Client: This site on an HPt domain-containing protein from Eubacteriales is mostly helical, with charged side chains scattered among leucines, tyrosines and serines. How does a nanobody cover the nonpolar parts while satisfying the polar groups beside them?

The target sequence is: MVDFHKLRELGFDSENAKERFLGSEEFYFSCMKIYIRANDIAKLTELCRACDWENALECVHTMKGSTGNLALYGLYSHYSAMTDLFRSGEPLKAASLLPEAQEMEEKMRSAAGFYSAPEDV

The starting nanobody is: DVQLQASGGGSVQAGGSLRLSCVASQNKYPIYVMGWYRQVPGSQRERVALIRTRSIVYAGSVEGRFTISRDNAKNSIYLQMNNLKPEDSAVYYCRAYSRGSYWGQGTQVTVSS

Predicted structure:
Amino acid sequence: MVDFHKLRELGFDSENAKERFLGSEEFYFSCMKIYIRANDIAKLTELCRACDWENALECVHTMKGSTGNLALYGLYSHYSAMTDLFRSGEPLKAASLLPEAQEMEEKMRSAAGFYSAPEDV
Amino acid sequence: DVQLQASGGGSVQAGGSLRLSCVASQNKYPIYVMGWYRQVPGSQRERVALIRTRSIVYAGSVEGRFTISRDNAKNSIYLQMNNLKPEDSAVYYCRAYSRGSYWGQGTQVTVSS
């Protein structure tokens, strides 16, 4: 079962999500599962550890787009701020936002981990 | 669809202090990241400080002298500016990140030597 309280804490906009996904809750959560399985937060974490700032910027910019498409505006705005910091040549300051991003991503996984198909075997 | 009202600018002698305020209103959606930017004529806006729940970022030139704070109940942020220098003279802008990026009207800070 999806925890909509946790999703709203992440800035989930149900009306915007309805518009984007033609009212299909199942389609929305299938797209969210694709985002989660891509595990971009782990990729971003490793790129920042490697000081690979060019690829970190590309990764976080993709995450900004993905979370915007999923109407998760808490994550979207966070990744928008990180993108701006990378682009202004402040990669260490961008990376300093990563712990809070990791917490929000974990909360999203928890919220979505119980939206299951009837035969989730 | 976010309106930002910045205030608290003014003139002060070097070494003085000012406190800027920014109130967000008419926001249909929550505001997640807010911050202060500044601009001198002929230059691009420069980041001064950003704040989220616990993440705070300062420009190196203001760290230790400026403090950003936030009151979520009032949708407001503040910038306490201590030990002001002539180099801090600029128009200060409030910014909010929500479903998009929104800017307030500027407030002038002038620091005389």
């Amino acid at each position: 079962m999806v925890d909509f309280h946790k999703l709203r804490e992440l800035g989930f906009d149900s009306e915007n999500a309805k518009e984007r996904f033609l009212g299909s809750e199942e389609f929305y959560f299938s797209c969210m599962k694709i985002y989660i399985r891509a595990n971009d937060i782990a990729k971003l974490t490793e790129l920042c550890r490697a000081c690979d700032w060019e690829n970190a910027l590309e990764c976080v910019h993709t995450m900004k787009g993905s979370t915007g498409n999923l109407a998760l505006y808490g994550l979207y705005s966070h990744y928008s701020a990180m993108t701006d910091l990378f682009r202004s040549g402040e990669p260490l300051k961008a990376a300093s936002l990563l712990p809070e991003a990791q917490e929000m991503e974990e909360k999203m996984r928890s919220a979505a981990g119980f939206y299951s198909a009837p035969e989730d075997v | 669809d976010v309106q930002l009202q910045a205030s608290g600018g003014g003139s002060v002698q070097a070494g003085g202090s000012l406190r800027l305020s920014c109130v967000a209103s008419q926001n249909k959606y929550p505001i997640y990241v807010m911050g202060w930017y500044r601009q001198v004529p002929g230059s691009q806006r420069e980041r001064v400080a950003l704040i989220r729940t616990r993440s705070i970022v300062y420009a190196g030139s203001v760290e230790g002298r400026f403090t950003i704070s936030r009151d979520n109940a009032k949708n407001s942020i503040y910038l306490q500016m201590n030990n002001l220098k002539p180099e801090d003279s600029a128009v200060y802008y409030c910014r909010a990140y929500s479903r998009g990026s929104y800017w307030g009207q500027g407030t002038q800070v002038t620091v005389s030597s």

Consultant: We can follow that through substitutions, each trial being built on and compared with the reference, the best design so far. All structures and binding outcomes here are computed, not measured. Numbering runs sequentially along each chain, not by an antibody scheme.

Client: What does Y29D/R99T do, in CDR1 and CDR3?

Consultant: It is expected to enhance affinity and becomes the reference. Binder Tyr29 rests against target Asp13, whereas Asp29 has no steady partner. Binder Arg99 forms a salt bridge with target Asp13 and touches Asn16 and Tyr73; Thr99 keeps only the Tyr73 contact. These losses do not explain the gain.

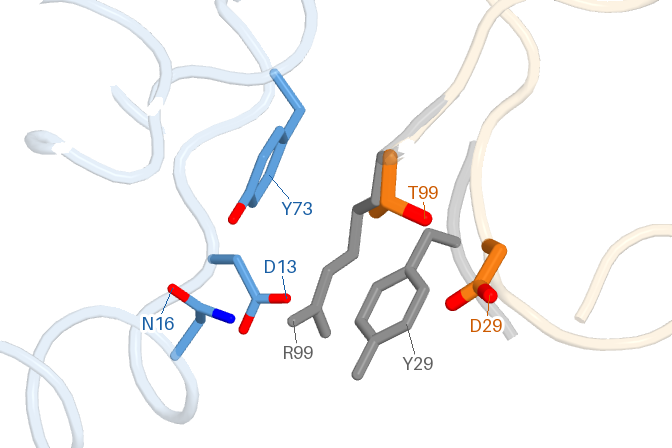
Y29D/R99T near target Asp13, Asn16 and Tyr73, with old side chains gray, new ones orange and target residues blue. These views use one predicted model apiece and draw its polar contacts as dashes; the text follows the consensus of the predictions, so the two can differ.

Client: And Y97T, in CDR3?

Consultant: That is expected to reduce affinity greatly. Binder Tyr97 lies across target Ser77, Ser80 and Ala81 and hydrogen-bonds to Asp84. Threonine is probably too short to do both, though the variant cannot be placed reliably.

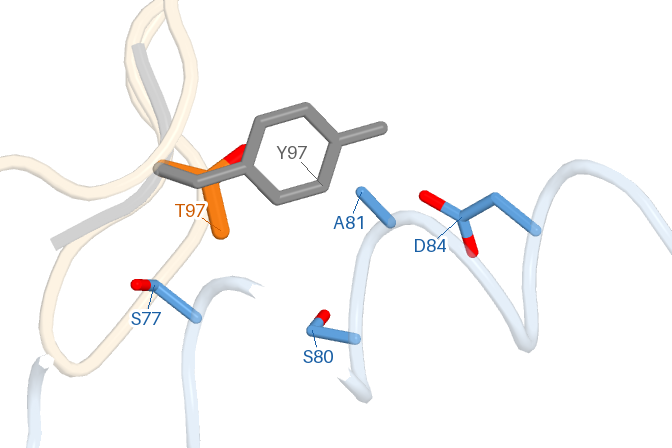
Y97T laid onto the earlier design's pose, with target Ser77, Ser80, Ala81 and Asp84.

Client: What about Y32R/L50F/R52I, across CDR1 and CDR2?

Consultant: A large reduction in affinity is expected. In the reference, binder Tyr32 covers target Gly11, Tyr73, Gly74 and Ser77, binder Leu50 meets target Leu85, and binder Arg52 pairs with target Glu100. The variant's binding geometry is uncertain, and no single substitution can be blamed.

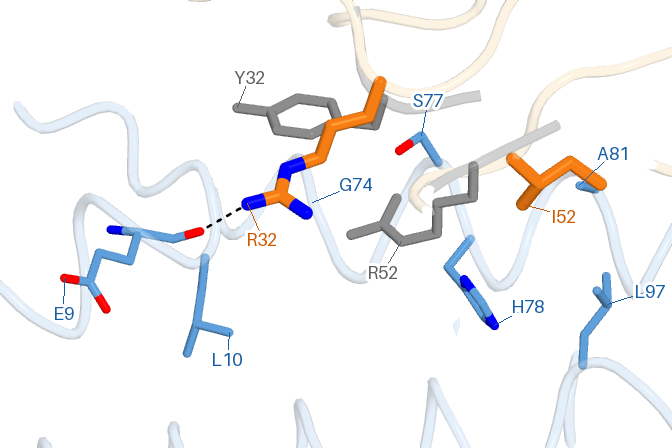
Y32R/R52I with target Glu9, Leu10, Gly74, Ser77, His78, Ala81 and Leu97.

Client: How does V57I fare, in CDR2?

Consultant: It is expected to enhance affinity and is carried forward. Binder Val57 touches target Lys93, and isoleucine also reaches target Leu97. The extra carbon plausibly extends the nonpolar packing. Elsewhere, binder Val33 gains a backbone hydrogen bond to target Ser77, while binder Tyr32 loses contact with that serine.

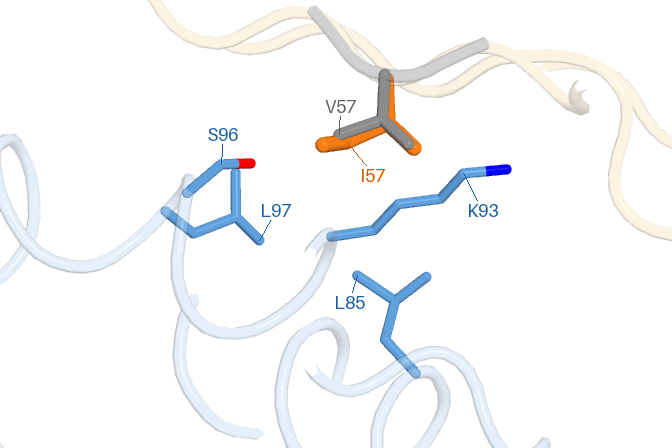
V57I with target Leu85, Lys93, Ser96 and Leu97.

Client: What follows from I31F/Y97T/S98F, in CDR1 and CDR3?

Consultant: They are expected to reduce affinity sharply. Binder Phe31 picks up target Glu9 and Leu10, and binder Phe98 settles against target Tyr73. Binder Thr97, however, holds only target Ser77, giving up Ser80, Ala81 and the Asp84 hydrogen bond. Given Y97T alone, the added rings probably fail to make up for the missing tyrosine.

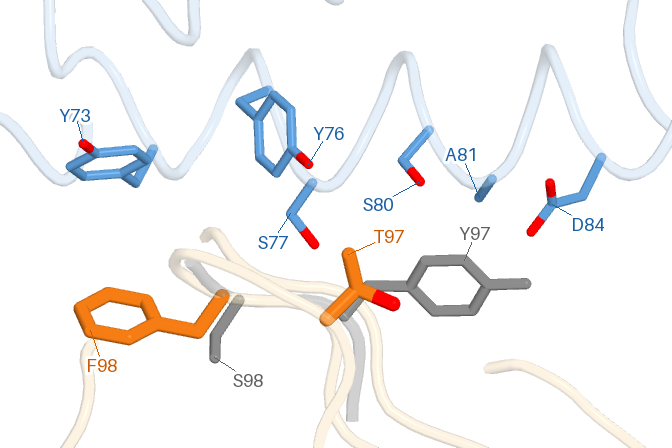
Y97T/S98F with target Tyr73, Tyr76, Ser77, Ser80, Ala81 and Asp84.

Client: And Y32F, in CDR1?

Consultant: This is expected to enhance affinity, making it the new reference. Without its hydroxyl, the ring stays against target Tyr73 and trades Gly74 for Ser77, while binder Arg52 loses a hydrogen bond to target His78. The hydroxyl has no evident bonding partner on the target, so removing it may make the ring cheaper to bury.

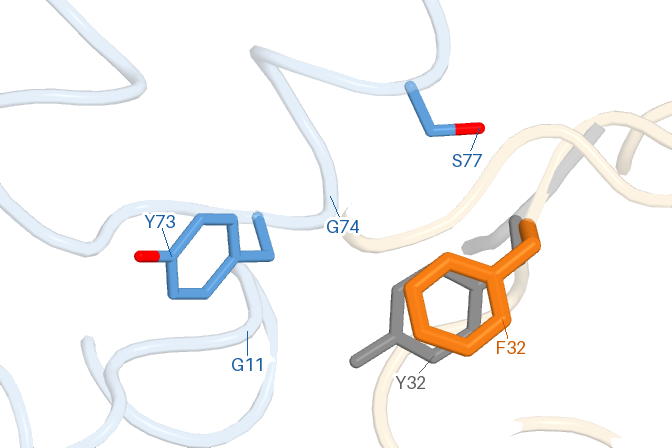
Y32F with target Gly11, Tyr73, Gly74 and Ser77.

Client: What does T99I do?

Consultant: It is expected to reduce affinity, so Thr99 stays. Binder Ile99 keeps target Tyr73 and adds Tyr76, and binder Ile57 gains target Leu85. The contacts do not explain the decline; more packing need not mean a better design.

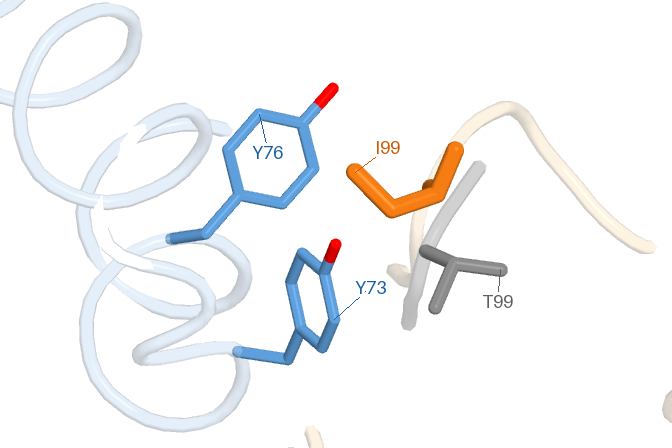
T99I with target Tyr73 and Tyr76.

Client: How about Y97F/S98Q/T99L, all in CDR3?

Consultant: Greatly reduced affinity is expected, with no dependable geometry for the complex. Binder Phe97 lacks the hydroxyl that bonds to target Asp84. That may matter, but its two neighbours, near target Tyr76 and Tyr73, change too, so the hydroxyl's role is not isolated.

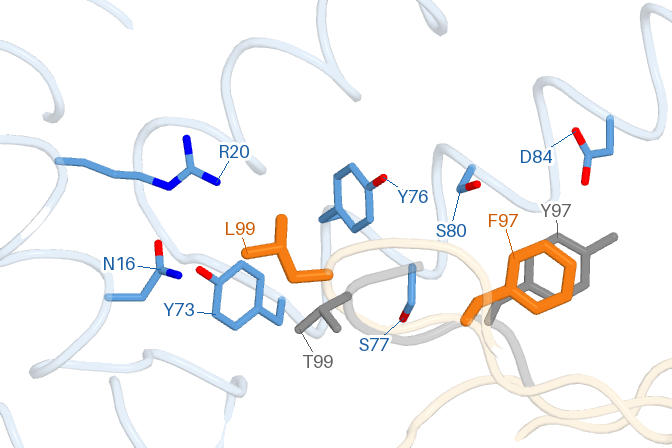
Y97F/T99L with target residues including Tyr73, Tyr76, Ser77, Ser80 and Asp84.

Client: And R52S/S98P?

Consultant: The pair is expected to reduce affinity strongly. Binder Arg52 lies along target His78 and Met104 and forms a salt bridge with Glu100; serine offers only a hydrogen bond to Glu100. Binder Pro98 meets target Tyr76 and Ser77, but binder Thr99 leaves target Tyr73, and binder Ser55 loses its backbone bond to target Glu100. Either lost bulk or a stiffened CDR3 could be responsible.

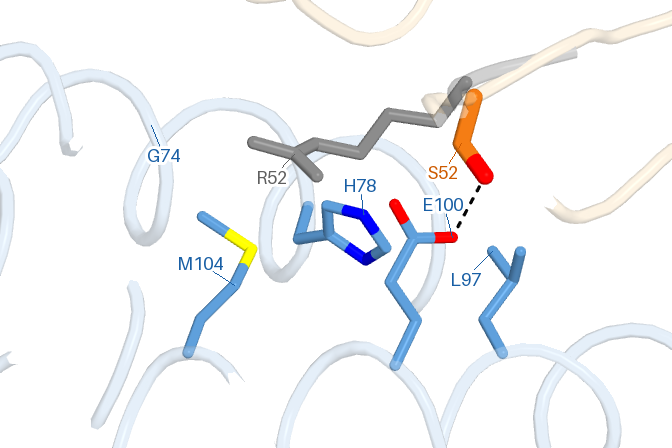
R52S with target Gly74, His78, Leu97, Glu100 and Met104.

Client: What happens with T99R?

Consultant: It is expected to leave affinity about unchanged, and the reference stands. Arginine keeps target Tyr73 and restores the salt bridge to Asp13, while binder Phe32 loses target Ser77. The bridge may only repay the cost of stripping water from its charges.

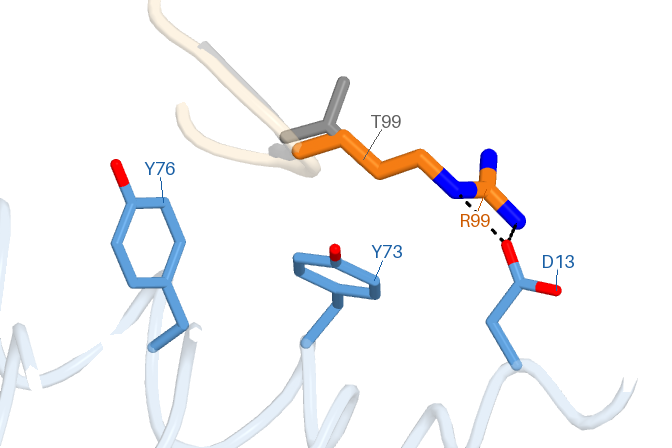
T99R with target Asp13, Tyr73 and Tyr76.

Client: What about P30E/I57Y, in CDR1 and CDR2?

Consultant: A steep reduction in affinity is expected. Binder Pro30 only grazes target Gly11, while binder Ile57 sits against target Lys93 and Leu97. Tyrosine may be too bulky there, or losing proline may loosen CDR1; without a trustworthy placement, both remain guesses.

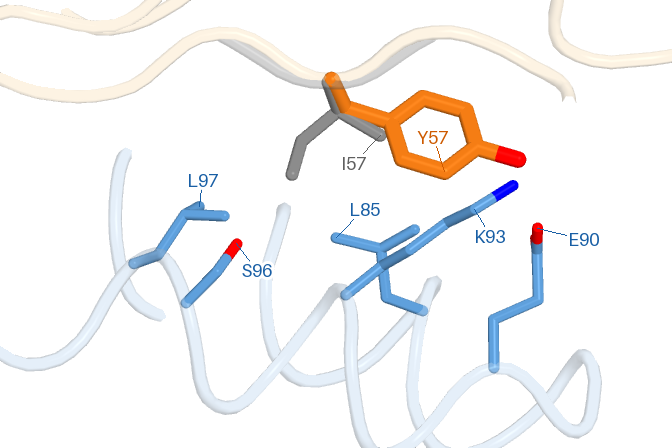
I57Y laid onto the earlier design's pose, with target Leu85, Glu90, Lys93, Ser96 and Leu97.

Client: And D29N/R52L/R54K, in the same loops?

Consultant: Together they are expected to enhance affinity, and all enter the reference. Binder Asp29 hardly meets the target, whereas neutral Asn29 hydrogen-bonds to target Asp13. Binder Leu52 gives up target Glu100 and Met104 but keeps His78 and gains Leu97, suggesting that nonpolar packing can replace the salt bridge. Binder Lys54 retains arginine's pairing with target Glu103 and adds packing and a backbone hydrogen bond to Glu100.

Binder Phe32 also shifts from target Tyr73 and Ser77 to Leu10, Gly11 and Gly74, and binder Val33 loses its backbone bond to target Ser77. The credit cannot be divided among the substitutions.

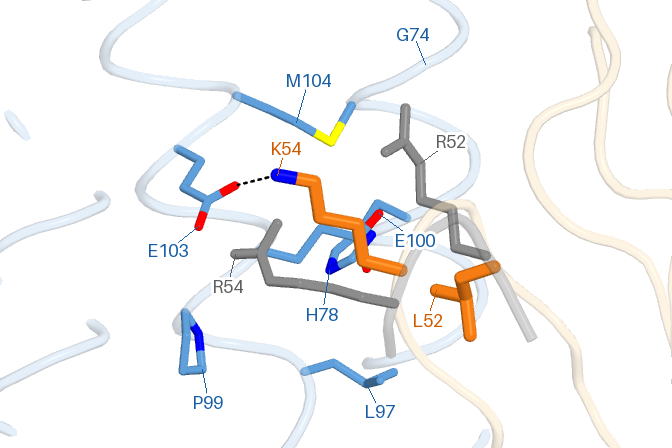
R52L/R54K with target residues including His78, Leu97, Glu100, Glu103 and Met104.

Client: How does V33T/A59T/Y97R fare, with a substitution in each CDR?

Consultant: It is expected to reduce affinity. Binder Thr33 hydrogen-bonds to target Ser77 where valine simply rests, and binder Thr59, like alanine, only brushes target Lys93. Binder Arg97 makes a salt bridge with target Asp84 but loses Ala81. A flexible charged chain may cover this helix less well than a flat ring.

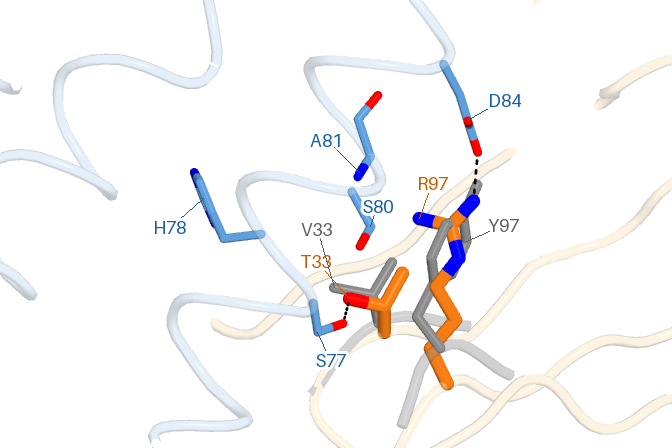
V33T/Y97R with target Ser77, His78, Ser80, Ala81 and Asp84.

Client: What does L50R/G100R do, in CDR2 and CDR3?

Consultant: It is expected to reduce affinity greatly. Binder Leu50 lightly touches target Ala81 and Leu85, and binder Gly100 skims target Tyr76. Neither arginine finds an acidic partner, and amid other shifts binder Asn29 loses target Asp13. Unpaired charge beside nonpolar surface is a possible cause.

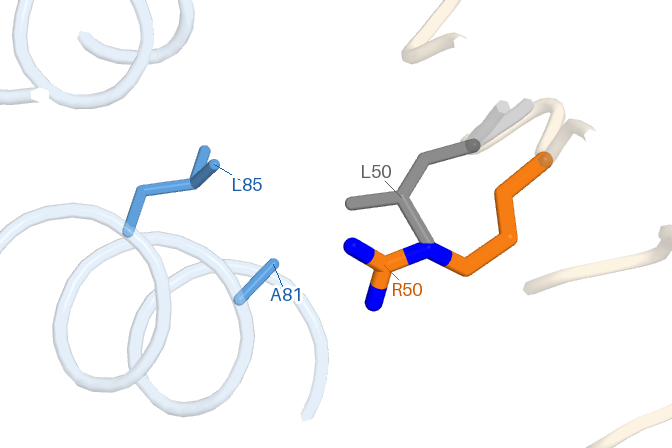
L50R with target Ala81 and Leu85.

Client: And F32A/A59R/R95G, across the three CDRs?

Consultant: Affinity is expected to be much reduced. Binder Ala32 loses the ring's packing against target Leu10, Gly11 and Gly74, and binder Gly95 loses the salt bridge to target Asp84. Binder Arg59 stays marginal, and framework Arg47 loses its hydrogen bond to target Ser88. Removing two large interface side chains probably accounts for much of this.

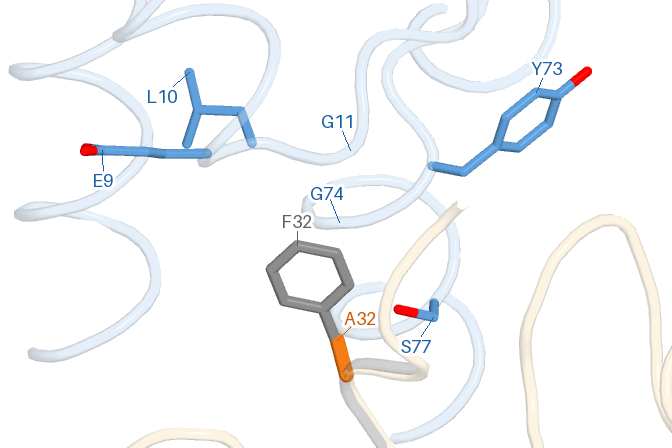
F32A with target Glu9, Leu10, Gly11, Tyr73, Gly74 and Ser77.

Client: What about S55D/Y58F, in CDR2?

Consultant: Reduced affinity is expected. Binder Ser55 hydrogen-bonds to target Glu100, whereas aspartate touches target Leu97 and puts a negative charge near that glutamate. Binder Phe58 preserves the backbone bond to target Lys93, so repulsion seems the likelier cause.

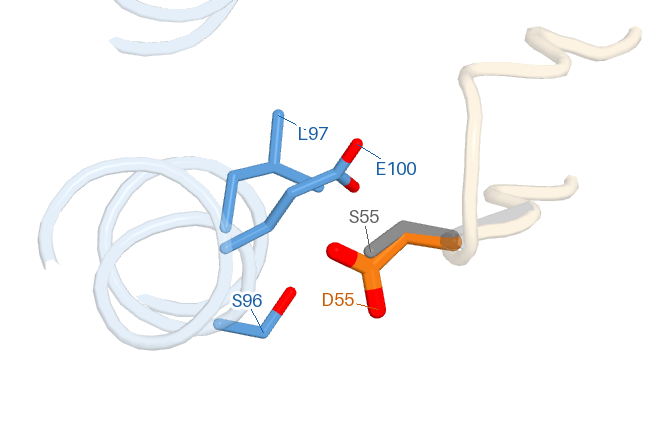
S55D with target Ser96, Leu97 and Glu100.

Client: And I57D?

Consultant: It is expected to reduce affinity severely. Binder Asp57 gains a salt bridge to target Lys93 but loses isoleucine's packing against Leu85, Lys93 and Leu97. Binder Arg47 also loses its bond to target Ser88. Despite the lysine, this patch appears to reward nonpolar contact over charge pairing.

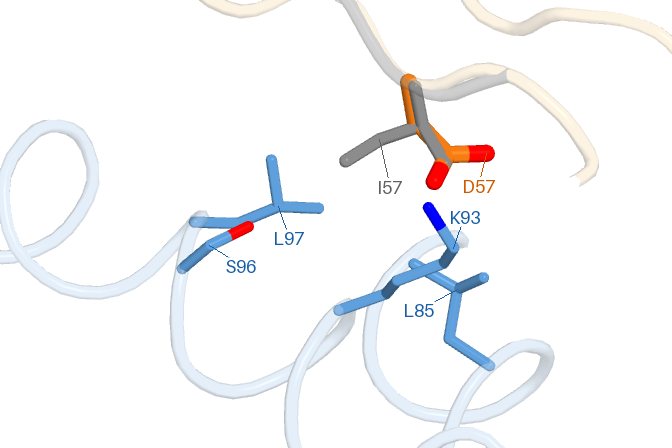
I57D with target Leu85, Lys93, Ser96 and Leu97.

Client: Which design is best overall?

Consultant: The one carrying Y29N/Y32F/R52L/R54K/V57I/R99T, a combination expected to enhance affinity greatly over the start, with a confidently predicted interface.

Its sequence is: DVQLQASGGGSVQAGGSLRLSCVASQNKNPIFVMGWYRQVPGSQRERVALILTKSIIYAGSVEGRFTISRDNAKNSIYLQMNNLKPEDSAVYYCRAYSTGSYWGQGTQVTVSS

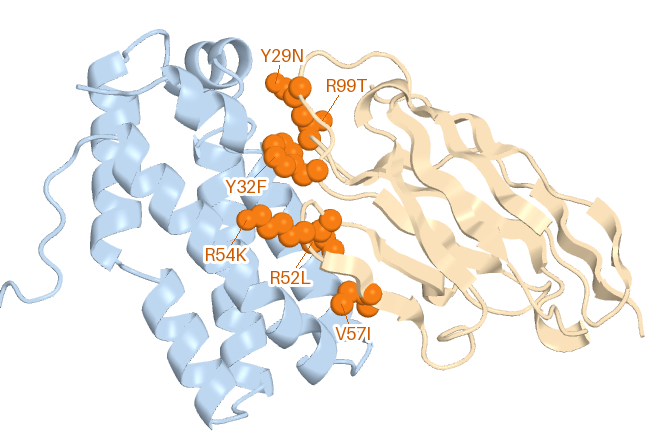
The final complex, with the target pale blue, the binder pale orange and side chains differing from the start as orange spheres.

Client: So what does this target want from a binder?

Consultant: The predictions favor nonpolar packing bordered by matched polar groups. Binder position 97 prefers tyrosine, which covers target Ser77, Ser80 and Ala81 while bonding to Asp84. Position 32 suits phenylalanine, and position 57 suits isoleucine against target Leu85, Lys93 and Leu97. Binder Leu52, Asn29 and Lys54 are favored as a group.

Around these, the modelled salt bridges join binder Arg47, Lys54 and Arg95 to target Glu90, Glu103 and Asp84, respectively. Neutral binder Asn29 and Ser55 hydrogen-bond to target Asp13 and Glu100.

On the binder, the predictions argue against threonine at 97, aspartate at 57 and isoleucine at 99. Combined substitutions also caution, less directly, against very small residues at 32, 52 or 95, an acid at 55, and arginines without partners. An added contact or salt bridge has to be weighed against the packing it replaces.